# Nanobody mutations against a Calditrichota MAM domain-containing protein

Target, a MAM domain-containing protein from a Calditrichota bacterium: MLFNSFESARDTTNWYWTGTHSFSSDVPPGGGGQALEVSGGNIFPIGTFITQPLRYGGYFTLQCWGKIRGNGGYVELATISDHEVSDAIQAEIIEPQWQFVRASDTLYCPPNKSLMLTLQAGMVRDGQILVDLIEIKKIASAGNPPPERRRLSKK

Starting nanobody, numbered sequentially along the chain: QVQLVESGGGLVQAGGSLRLSCAASGFRYRVWRMEWYRQAPGKEREGLARISFTGHGTRYADSVKGRFTISRDNAKNTVYLQMNSLKPEDTAVYYCNVTQYAGGGGFTHYWGQGTQVTVSA

Computed backbone of the complex, before any changes:
């Protein structure tokens, strides 16, 4: 389980930044004293965080609080090895007020692969979004997939 | 050597349709995502459509939503932009962009040379 509440300057020092990032006192319910505000990434991503290889892998969910101040964006969680991005899930950030958002799918990460978390802009121009309480939760082991894990596109 | 070749541009009357193609070659690894941009004279380059490698992440600018459709053929490593209900304000040079993960948290972006689309009244 990975969780970031952005309450310390160190919560962003292990990120790779191509855009602007700062802390904002505008926070969602339960968000503590500050949230992360990011802008840029008209080509993107705005910011990237990569885990160490996960020895056992697993099945993961992604959720956060998000809000826009300009163009929208999303938080994306992907499985990555070397130079390959193999699968991804996304939580959309498109509302001008704080919304709790959750990726609709789960992400499989094989053993000894990494997770890559990115903050990405929408298509029109640089995104300007706030995020807080980003949570990456392991919900099952690699050898024991959760039931009913597919997208619900077949209603 | 990395190559992006756009094609399919041309002159079309308002209300018409065009299909642009962007063929990508020379990449050592799978491209992460492919995008279309356009730039009209005197204007900033504008992002239009994005498709992720997995095909699940299509996105559109509001100015083209409902009129343009991005798609891809992974076997040919080619992305397409179907442009319908074209308007004179769609006149621009259209560029494809490819993003590849470069390792170490970095990304590499490649641009095509562009293809001209002209929409007459």
């Amino acid at each position: 389980m990975l969780f970031n509440s952005f309450e310390s300057a160190r919560d962003t020092t292990n990120w790779y930044w191509t855009g602007t990032h700062s802390f904002s006192s505008d926070v969602p319910p339960g968000g503590g004293g500050q949230a992360l505000e990011v802008s840029g990434g008209n080509i993107f991503p705005i910011g990237t965080f990569i885990t160490q290889p996960l020895r056992y892998g697993g099945y993961f969910t992604l959720q956060c609080w998000g809000k826009i101040r300009g163009n929208g964006g999303y938080v994306e969680l992907a499985t990555i090895s070397d130079h390959e991005v193999s699968d991804a899930i996304q939580a959309e950030i498109i509302e001008p007020q704080w919304q709790f958002v959750r990726a609709s799918d789960t992400l499989y990460c094989p053993p000894n692969k990494s997770l890559m978390l990115t903050l990405q802009a929408g298509m029109v121009r640089d995104g300007q979004i706030l995020v807080d309480l980003i949570e990456i939760k392991k919900i099952a082991s690699a050898g024991n997939p959760p039931p009913e894990r597919r997208r619900l596109s077949k209603k | 050597q990395v190559q992006l070749v756009e094609s399919g541009g041309g002159l079309v009357q308002a209300g018409g349709s065009l299909r642009l193609s962007c063929a990508a070659s020379g990449f050592r690894y799978r491209v992460w995502r492919m995008e279309w941009y356009r730039q009209a004279p005197g204007k900033e380059r504008e992002g239009l459509a994005r498709i992720s490698f997995t095909g699940h992440g299509t996105r559109y600018a509001d100015s083209v939503k409902g009129r343009f459709t991005i798609s891809r053929d992974n076997a040919k490593n080619t992305v397409y932009l179907q442009m319908n209900s074209l308007k004179p304000e769609d006149t621009a040079v259209y560029y494809c962009n490819v993003t590849q993960y470069a390792g170490g948290g970095g990304f590499t972006h490649y641009w095509g040379q562009g293809t001209q689309v002209t929409v007459s009244a």

All structures and binding outcomes here are computed predictions, not measurements.

## 1. F107G

Is F107G deleterious to binding, relative to the starting nanobody as the reference?

Prediction: Yes, severely. In CDR3, F107 rests against the target's P45 and M116. Glycine leaves no reliable pose, suggesting that this nonpolar patch needs a side chain to cover it.

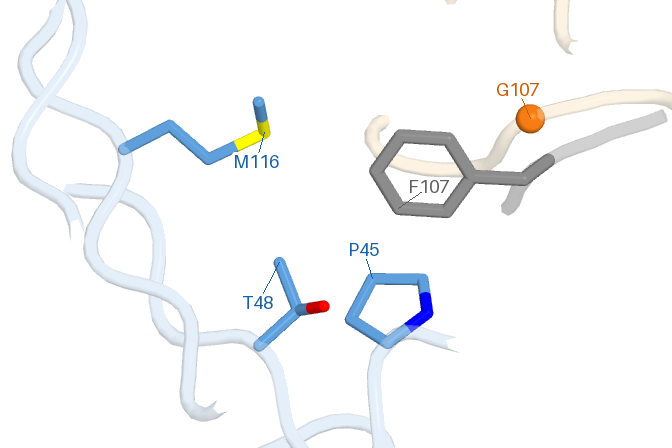
F107G overlaid on the earlier pose near target P45, T48 and M116, with the old side chain gray, the new orange and target residues blue. These views use one predicted model apiece and draw its polar contacts as dashes; a bond that most other predictions lack is treated as absent in the text.

## 2. G103V

Is G103V worth synthesizing if my goal is tighter binding?

Prediction: No, it probably binds far worse. G103 in CDR3 only grazes the target's H83, yet valine yields no dependable pose. The loop may need glycine's small size or backbone freedom.

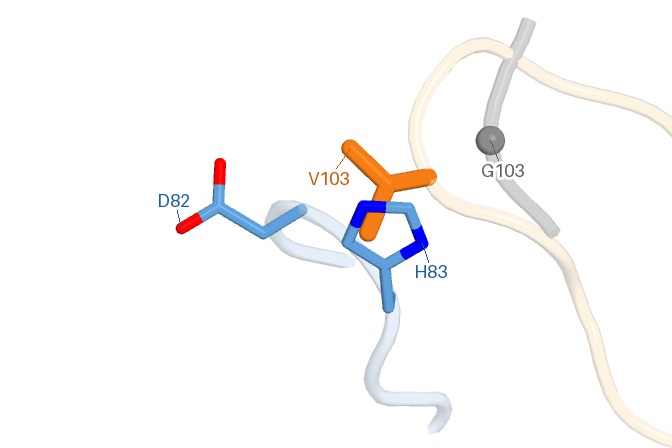
G103V overlaid on the earlier pose near target D82 and H83.

## 3. L48V+H109G

Consider L48V+H109G. Does it raise, lower or preserve binding?

Prediction: It raises it, and this candidate becomes the reference. Framework position 48 skims the target's M123 as either residue. In CDR3, H109 packs against target I43 and F44, whereas glycine only brushes F44. The binder's T99 now packs on F44, while its R30 stops packing on target E84. Removing histidine may let CDR3 settle differently, but neither mutation is tested alone.

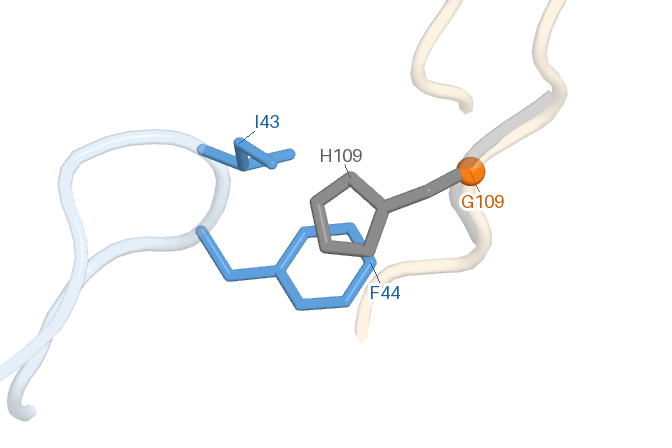
H109G beside target I43 and F44.

## 4. F107M

Would F107M hurt how this binder sticks to the target?

Prediction: Yes, badly. In the reference, F107 lies against target F44, P45 and M116, but methionine gives no convincing pose. Hydrophobicity alone seems insufficient, perhaps because a flexible chain cannot replace a flat ring.

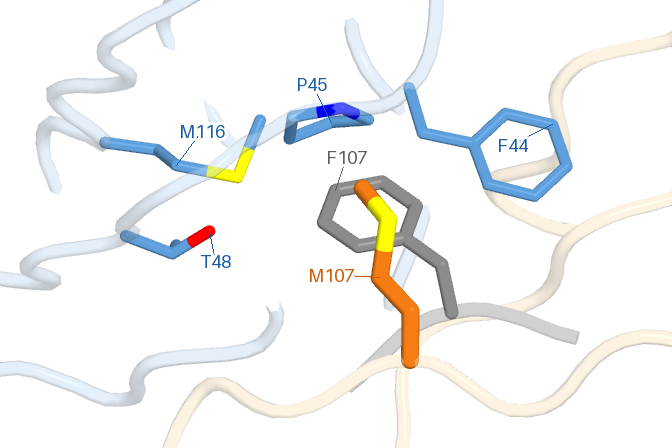
F107M with target F44, P45, T48 and M116.

## 5. G103L

After G103L, does the binder bind more or less avidly?

Prediction: Much less avidly. Glycine sits lightly against target D82 and H83, and leucine, like valine, leaves the pose uncertain. Either would restrict the backbone and add greasy bulk beside polar residues, which may explain both results.

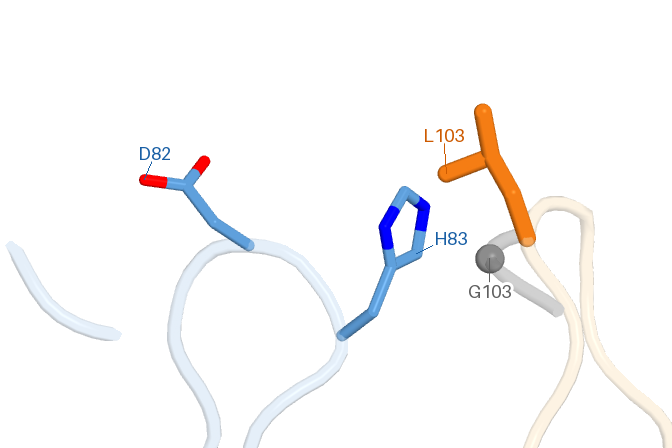
G103L near target D82 and H83.

## 6. T108H

Does T108H bind more tightly than the reference does?

Prediction: No, about as tightly, so T108 stays. Threonine and histidine both make only glancing contact with target F44, so this CDR3 side chain probably contributes little.

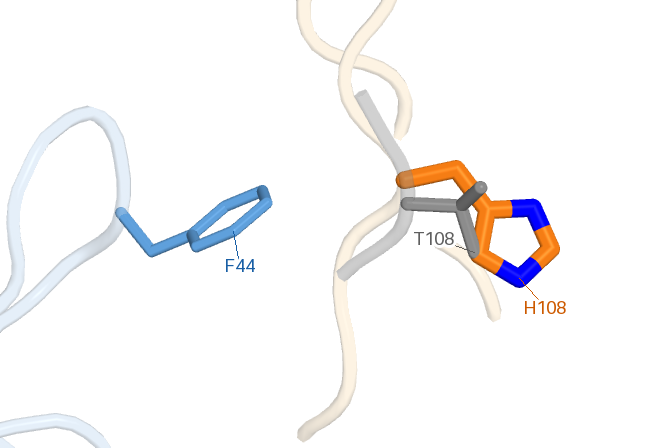
T108H beside target F44.

## 7. T108E

Is T108E deleterious to binding?

Prediction: No, it is roughly neutral, and the reference stands. Glutamate also just grazes target F44, and the binder's R30 regains its packing on target E84 without evident benefit. Position 108 appears peripheral enough to tolerate a charge.

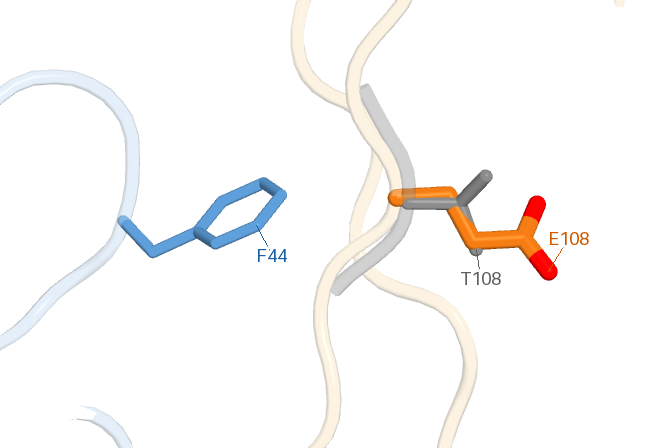
T108E beside target F44.

## 8. A102Y

Is A102Y worth making for tighter binding?

Prediction: Probably not; binding looks unchanged, so A102 stays. Alanine in CDR3 brushes target H83, while tyrosine forms a backbone hydrogen bond to it, and binder R30 again packs on target E84. A backbone bond needs no aromatic ring, so the extra bulk may add little.

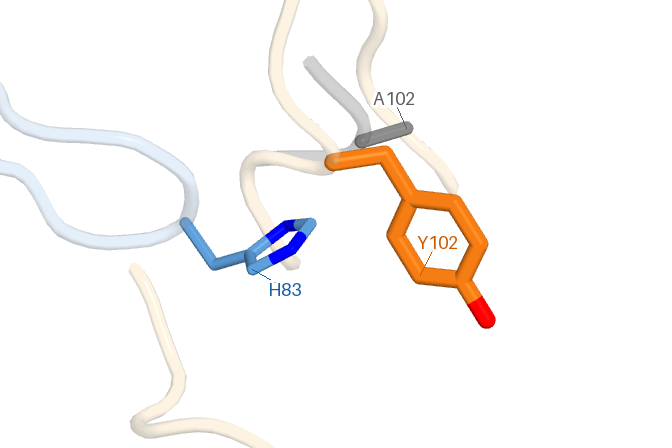
A102Y beside target H83.

## 9. R30S+Y101N

Consider R30S+Y101N. Does it raise, lower or preserve binding?

Prediction: It lowers it sharply. R30 in CDR1 only lightly touches target E84 in the reference, but Y101 in CDR3 spreads across target I50, I80, D82, H83, V85 and M116. The candidate has no reliable pose. Losing that broad ring contact is a plausible cause, though losing arginine's charge near E84 may also matter.

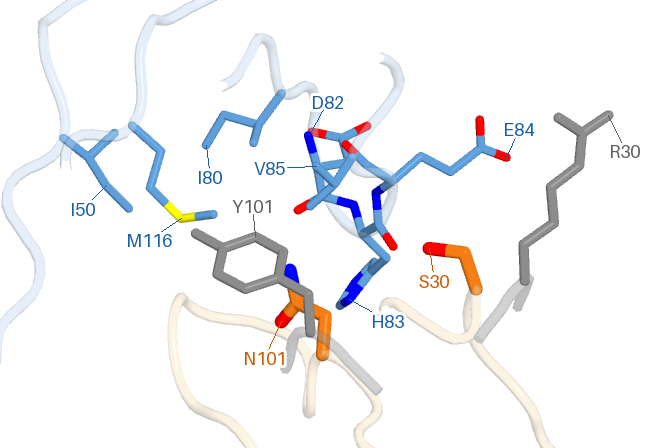
R30S+Y101N overlaid on the earlier pose near target I50, I80, D82, H83, E84, V85 and M116.

## 10. Y101F+G105A

Would Y101F+G105A hurt binding?

Prediction: Yes, greatly. Phenylalanine retains tyrosine's packing on target I50, I80 and M116 but not on D82, H83 or V85. G105 in CDR3 skims target Y16, T48 and I50, whereas alanine makes a backbone hydrogen bond to Y16. The binder's R33 loses its hydrogen bond to target Y74. Tyrosine's hydroxyl may help seat the ring, or alanine may shift the loop; this pair cannot separate the two.

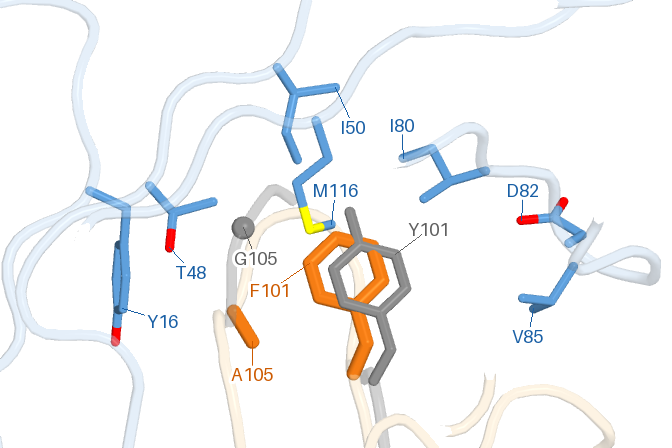
Y101F+G105A with target Y16, T48, I50, I80, D82, V85 and M116.

## 11. Y29V+G105N

After Y29V+G105N, does the binder bind more or less avidly?

Prediction: Far less avidly. Y29 in CDR1 packs against target H83, which the shorter valine scarcely reaches. N105 presses on target Y16, which glycine only brushed, and binder W32 gains packing on target M116. However, binder R33 again loses its bond to target Y74, hinting that a side chain at 105 may shift the fit. Either mutation could be responsible.

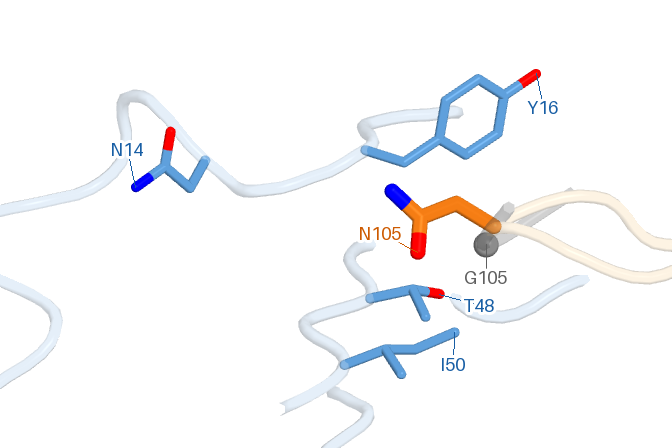
G105N with target N14, Y16, T48 and I50.

## 12. R50S

Does R50S bind more tightly than the reference does?

Prediction: No, less tightly. The binder's R50, in CDR2, hydrogen-bonds to target Y74 and the backbone of N42, and packs against M123. Serine keeps only the packing, probably being too short to reach those polar partners.

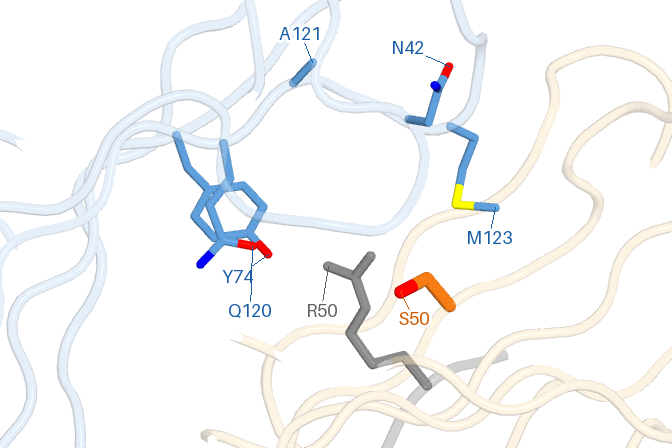
R50S with target N42, Y74, Q120, A121 and M123.

## 13. F107Q

Is F107Q deleterious to binding?

Prediction: Yes, strongly. Glutamine replaces the ring lying on target F44, P45 and M116, and no trustworthy pose emerges. Like glycine and methionine, it lacks the broad aromatic face this patch seems to need.

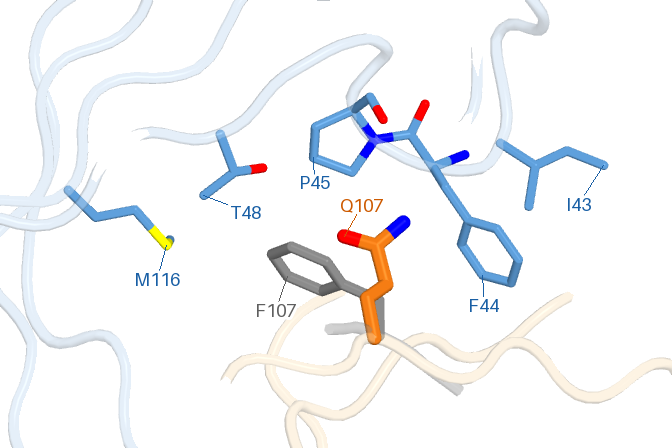
F107Q overlaid on the earlier pose near target I43, F44, P45, T48 and M116.

## 14. S52R

Is S52R worth synthesizing for tighter binding?

Prediction: Yes, it likely binds better, and it becomes the reference. S52 in CDR2 has no consistent target contact. Arginine forms a salt bridge with target E76 and a hydrogen bond to the backbone of S86, so its length and charge seem to recruit new partners. The binder's Y37 and T54 also gain hydrogen bonds to the backbones of target N42 and V85, respectively, and its R30 packs on target E84.

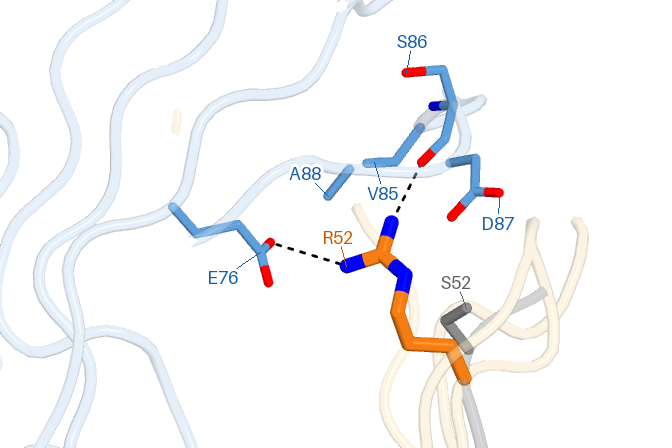
S52R with target E76, V85, S86, D87 and A88.

## 15. G105Y+F107W

Consider G105Y+F107W. Does it raise, lower or preserve binding?

Prediction: It lowers it, so the reference stands. Tryptophan keeps phenylalanine's packing on target F44, P45 and M116. Where glycine made only light contact, Y105 packs against target Y16, T48, F49 and I50 and hydrogen-bonds to the backbones of N14 and I50. Binder Y101 gains packing on target E84, but binder H56 loses its hydrogen bonds to target D87. The added CDR3 bulk may disturb CDR2's fit, though neither mutation is isolated.

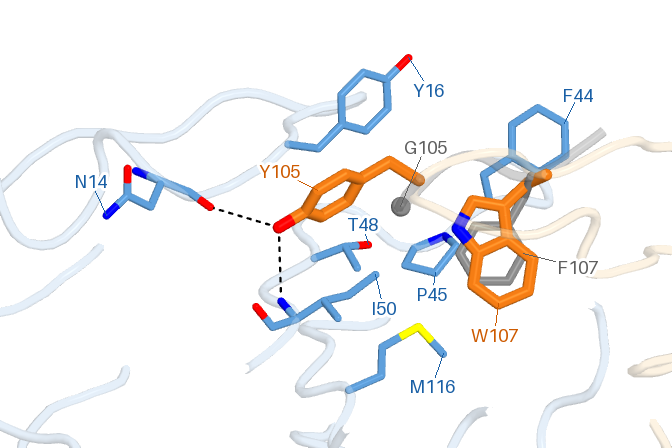
G105Y+F107W with target N14, Y16, F44, P45, T48, I50 and M116.

## What this target wants from a binder

The best design carries L48V+H109G+S52R and is predicted to bind far better than the start, with a confidently modelled interface.

Final sequence: QVQLVESGGGLVQAGGSLRLSCAASGFRYRVWRMEWYRQAPGKEREGVARIRFTGHGTRYADSVKGRFTISRDNAKNTVYLQMNSLKPEDTAVYYCNVTQYAGGGGFTGYWGQGTQVTVSA

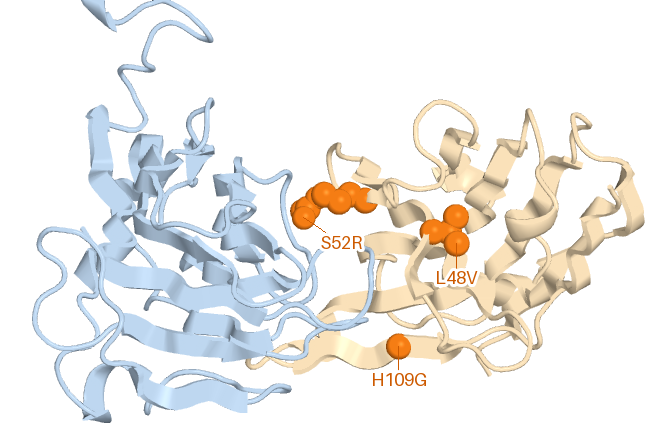
The final complex, with the target pale blue, the binder pale orange and side chains that differ from the start as orange spheres.

The predictions favor aromatic rings in CDR3: F107 on target F44, P45 and M116, and Y101 on target I80, D82, H83, V85 and M116. The evidence is firmer for F107, since Y101 changes only alongside other mutations.

In CDR2, they favor long, positively charged side chains, with R50 bonding to target Y74 and R52 pairing with target E76. The final model also pairs binder R59 with target E92 and binder R30 with target E84, and rests binder Y29 on target H83, though none of these is tested alone. V48 and G109 are favored as a pair, while positions 102 and 108 tolerate the substitutions tried without gain.

The predictions argue against nonaromatic residues at 107, shortening R50 and adding bulk at G103. Keeping G105 also looks prudent: every candidate that replaces it is predicted to bind worse despite new contacts, although each carries a second mutation.